Q: A phenylalanine sits on a target helix among leucines and other nonpolar side chains. What protein is this, and what is set against it?

A: It is a Gins51 C-terminal domain-containing protein from Parvarchaeum, faced by a 64-residue helical minibinder. All structures and binding effects here come from scoring computer-built interfaces, with nothing measured.

Q: The target reads: MITYSEFLRIRRQEQEDSRTITRLTDEMLEEMKEYIAINKNSLDEAKKLGDEHRIDEINTQIKNAISTLEQILNARMLKIASLAILNVDSEQAKMNMLSKERILFDNFLRLSKEHKSSIINEIKSIEPKKLQKVESDDNDREKVVIKVISDIPKFVWRNDKSYGPFTFPNIIEIDKDVADILIKSGKAESA

The starting binder reads: SKEEQIERLKNMLNAVYSLIKIQGKRMRKQGGNPPPEDVEVYKSLIYLKKLIKQKIEQLEKELQ

In the binder's first helix, L19 rests against the target's L111. What does L19K do?

A: Predicted binding is weaker, and the mutant has no reliable pose. Lysine probably brings a charge to a spot that prefers hydrocarbon.

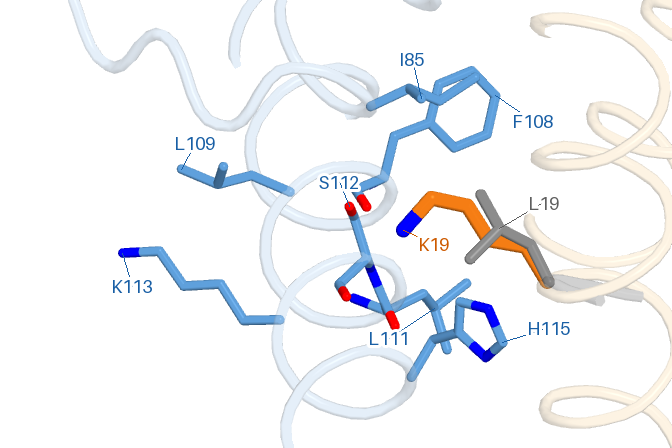
L19K overlaid on the earlier pose near target F108, L111 and H115, with the old side chain gray, the new one orange and target residues blue. The close-ups each come from a single predicted structure, whose polar contacts are dashed; the description keeps to bonds found in a majority of the models.

Q: The binder's A15 touches target I85. How about A15G?

A: Computed binding goes down, with the binder's placement uncertain. Glycine removes the methyl group that meets I85 and tends to loosen helices; either could matter.

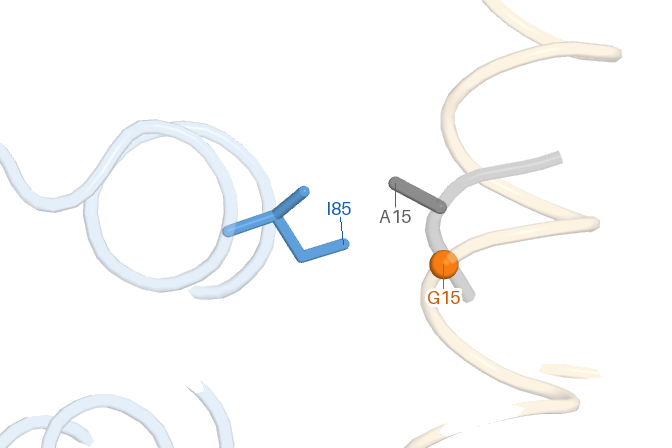
A15G beside target I85.

Q: In the second helix, binder L45 lies against that phenylalanine, F108. What comes of L45E?

A: It is inferior by the score and yields no dependable pose. A carboxylate is likely a poor partner for the nonpolar ring, since burying it means giving up water.

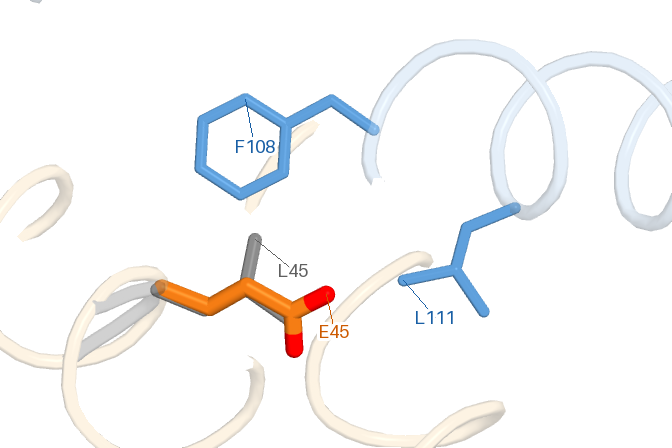
L45E overlaid on the earlier pose, with target F108 and L111.

Q: Binder S18 sits against the target's H115. What about S18L?

A: Predicted binding is weaker, and the model cannot place this mutant with confidence. Leucine may be too bulky for the space beside the histidine.

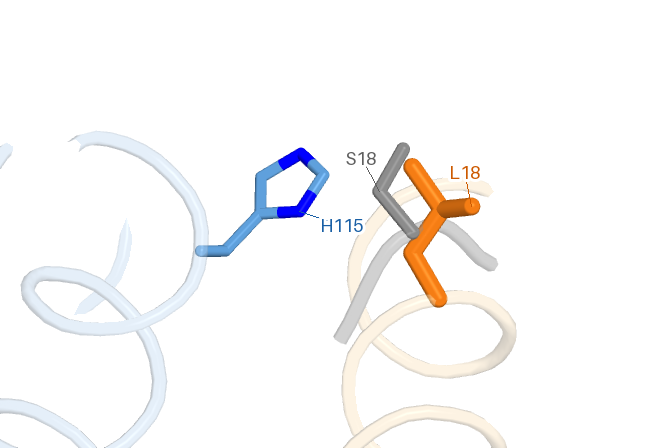
S18L beside target H115.

Q: L51P changes a second-helix residue that contacts target N74. What happens?

A: Computed binding goes down, and the pose is unsettled. Proline lacks the backbone NH that helical hydrogen bonding needs, so it probably distorts the helix.

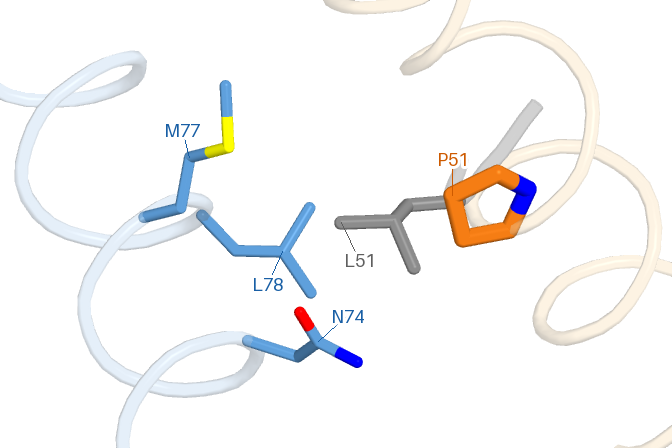
L51P overlaid on the earlier pose, with target N74, M77 and L78.

Q: Back at the binder serine next to target H115, what does S18A give?

A: Predicted binding is much stronger, and this becomes the running best. Alanine still touches H115, so the contacts alone do not explain the gain. It plausibly helps by favoring a helix and shedding a hydroxyl while staying small, as leucine does not.

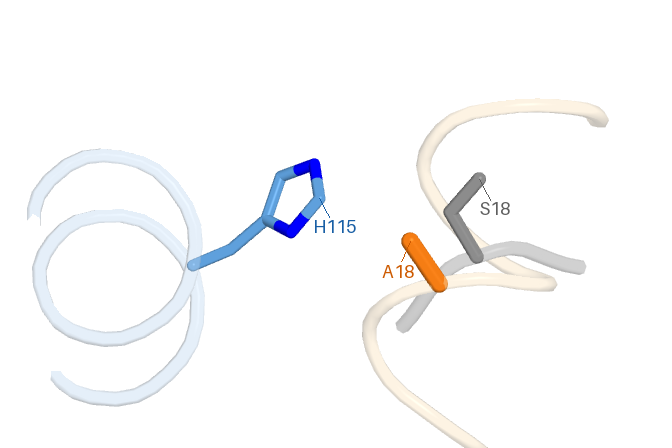
S18A next to target H115.

Q: Binder M12 reaches across target A81, S82 and I85. With S18A in place, how does M12A fare?

A: It is far inferior by the score, with no trustworthy pose. A lone methyl presumably cannot cover the surface that methionine spans.

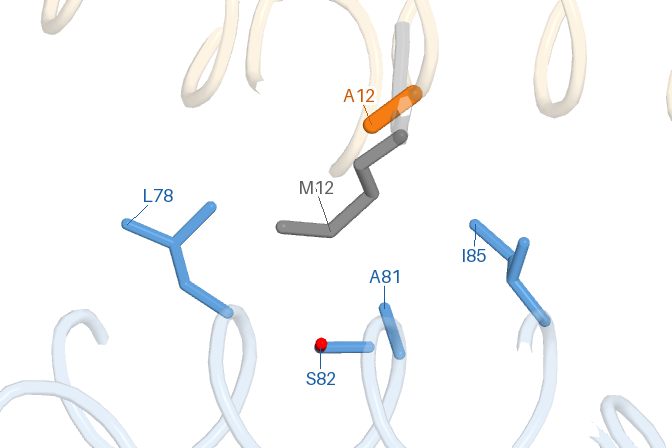
M12A with target L78, A81, S82 and I85.

Q: And M12V, facing the same three target residues?

A: Computed binding goes down sharply, again leaving the pose in doubt. Valine is nonpolar but short and branched near the backbone, which suggests that this position needs reach.

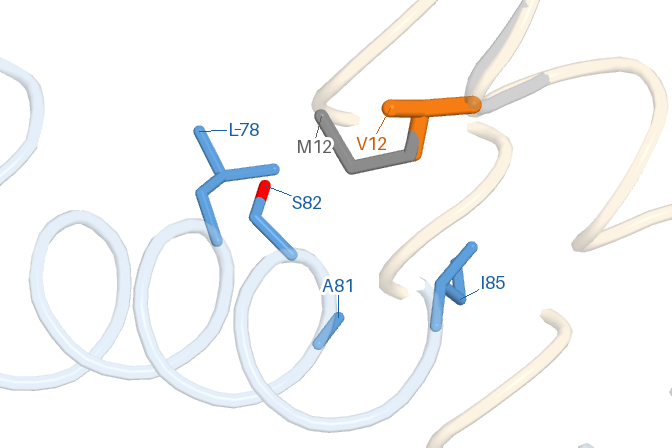
M12V with target L78, A81, S82 and I85.

Q: What if the binder alanine against target I85 is changed by A15H?

A: Predicted binding is far stronger, making S18A/A15H the running best. H15 keeps I85 as its partner. Its ring may cover more of the isoleucine, which fits the loss with glycine, though no new partner accounts for the size of the gain.

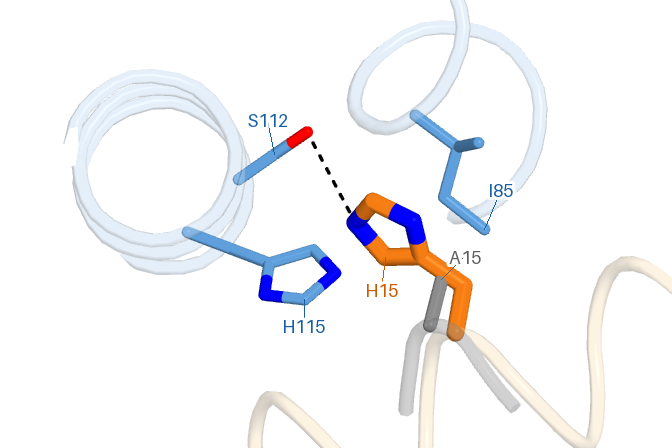
A15H with target I85, S112 and H115.

Q: The binder's L48 nestles among target M77, A81 and F108. What is the effect of L48M?

A: The mutant is much inferior to the running best by the score, and has no convincing pose. Both side chains are hydrophobic, so shape is the likely issue: branched leucine may fill this spot better than slender, flexible methionine.

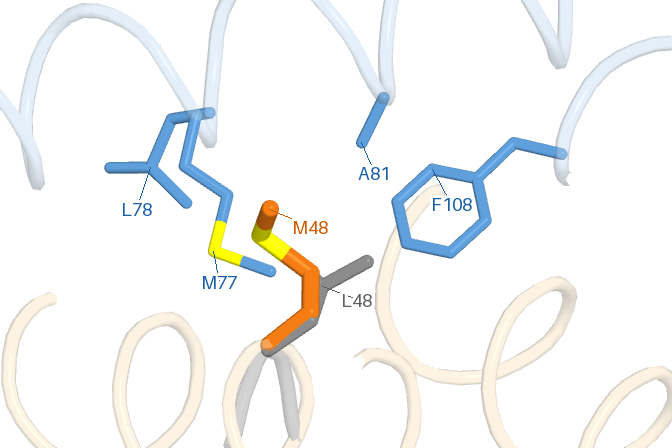
L48M overlaid on the earlier pose, with target M77, L78, A81 and F108.

Q: Binder M12 now touches target S82 and I85. What does M12R do?

A: Computed binding goes down. The arginine hydrogen-bonds to S82 but gives up the packing on S82 and I85. Together with alanine and valine, this suggests the position wants both length and nonpolar character.

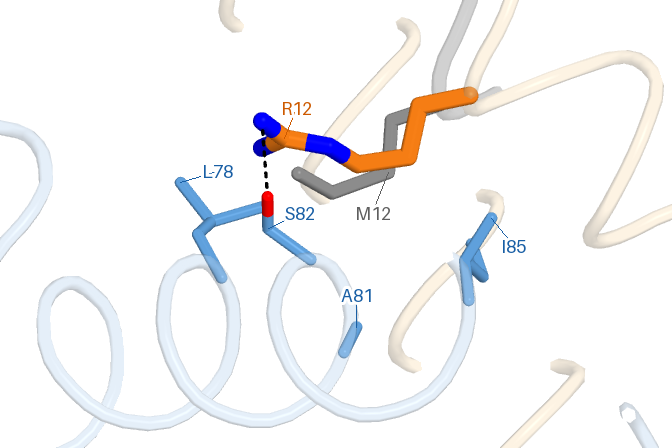
M12R with target L78, A81, S82 and I85.

Q: How does L19R do, replacing the binder leucine on target L111?

A: Predicted binding is much weaker, and no pose is well supported. As with lysine, a positive charge seems ill suited to the surface around L111.

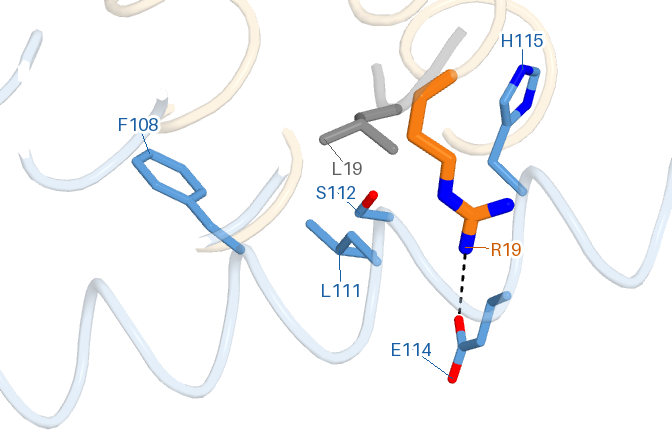
L19R with target F108, L111, S112, E114 and H115.

Q: L45V shortens the binder side chain on target F108. What follows?

A: Computed binding is essentially unchanged, and the running best keeps its leucine. Valine still meets F108. Given the loss with glutamate, being nonpolar appears to matter more here than exact size.

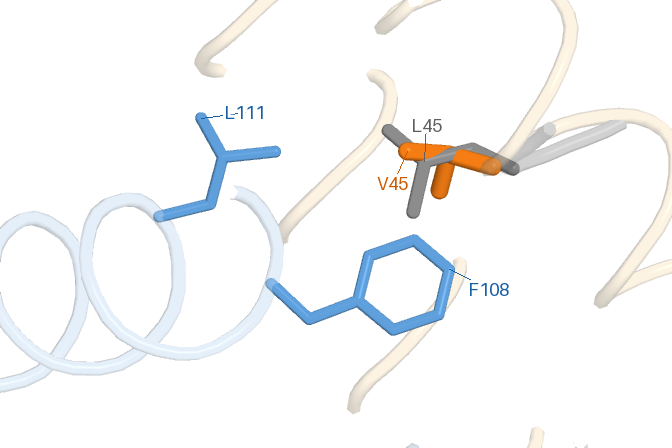
L45V with target F108 and L111.

Q: In the running best, second-helix V39 contacts I171 on a target strand. What about V39T?

A: Computed binding goes down a long way. Threonine makes no lasting target contact, and binder L51 also loses its contact with target M77. Threonine is about valine's size, so trading a methyl for a hydroxyl probably spoils a nonpolar contact and may shift the helix.

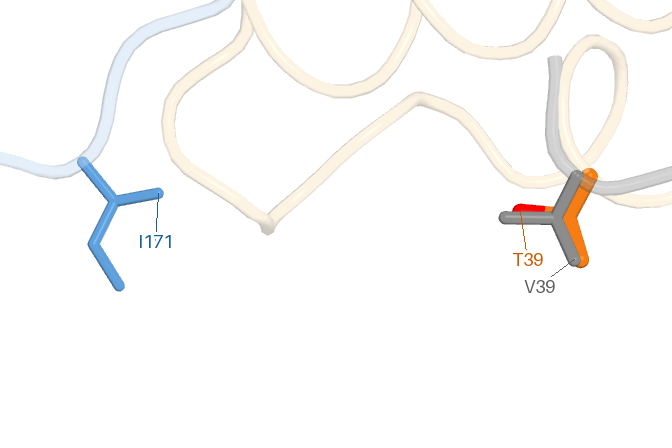
V39T beside target I171.

Q: What does L19Y make of the binder position on target L111?

A: It is superior by the score, and S18A/A15H/L19Y becomes the running best. Tyrosine keeps L111, adds packing with target I85, S112 and H115, and hydrogen-bonds to S112. Elsewhere, binder Q23 gains a hydrogen bond to target R110, binder R26 settles against R110, and binder E37 meets target I103. Binder S44 and L51 lose their contacts with target F108 and M77, respectively. A broad, uncharged ring with a polar tip likely suits this mixed surface in a way that lysine and arginine do not.

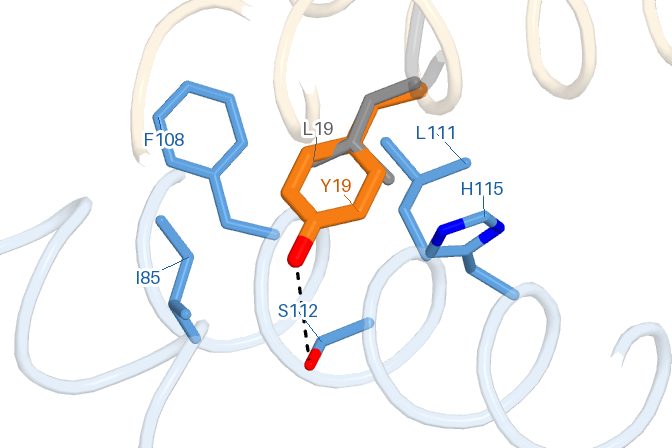
L19Y with target I85, F108, L111, S112 and H115.

Q: Second-helix E37 touches target I103 and hydrogen-bonds to target N107. What does E37S do?

A: Predicted binding stays about level, so the running best keeps E37. Serine holds no persistent contact, and binder S44 no longer touches target L104. These contacts apparently add little, perhaps because water competes well for glutamate's hydrogen bond.

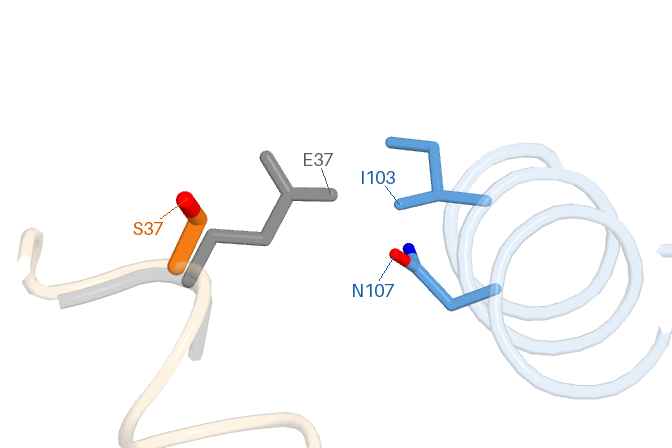
E37S with target I103 and N107.

Q: Which design comes out best overall?

A: S18A/A15H/L19Y, whose predicted binding is far stronger than the starting binder's and whose interface is modelled with confidence.

Its sequence is: SKEEQIERLKNMLNHVYAYIKIQGKRMRKQGGNPPPEDVEVYKSLIYLKKLIKQKIEQLEKELQ

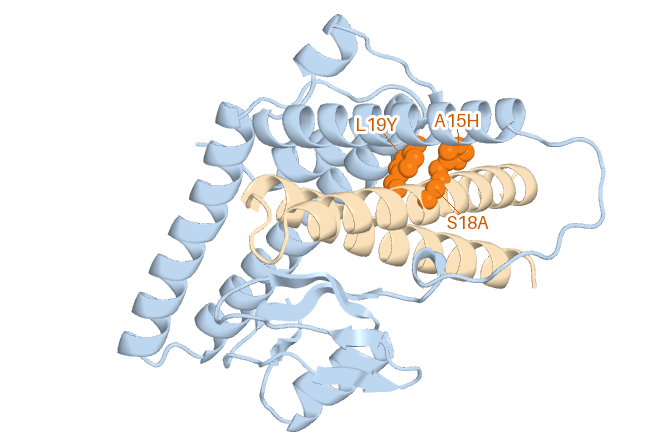
The final complex, with the target pale blue, the binder pale orange and the side chains that differ from the start as orange spheres.

Q: What does this target want from a binder?

A: The predictions favor two intact helices presenting mostly uncharged side chains. On the binder's first helix, they favor long, nonpolar M12 against target S82 and I85, the H15 ring on I85, and small A18 beside H115. They also favor Y19, which spans target I85, L111 and H115 and hydrogen-bonds to S112.

On the second helix, they favor leucine at 48 against target M77 and F108, leucine or valine at 45 on F108, and valine over threonine at 39, although its contact with target I171 is not evident in the final model. Position 37 tolerates serine. Binder Y42 and Y47 hydrogen-bond to target E173 and N74, respectively, and binder K21 and R28 form salt bridges with target D140 and E173, but no mutation tests their worth.

The predictions argue against the charged substitutions at binder positions 12, 19 and 45, short side chains at 12, leucine's bulk at 18, methionine at 48, and the helix-disrupting glycine at 15 and proline at 51.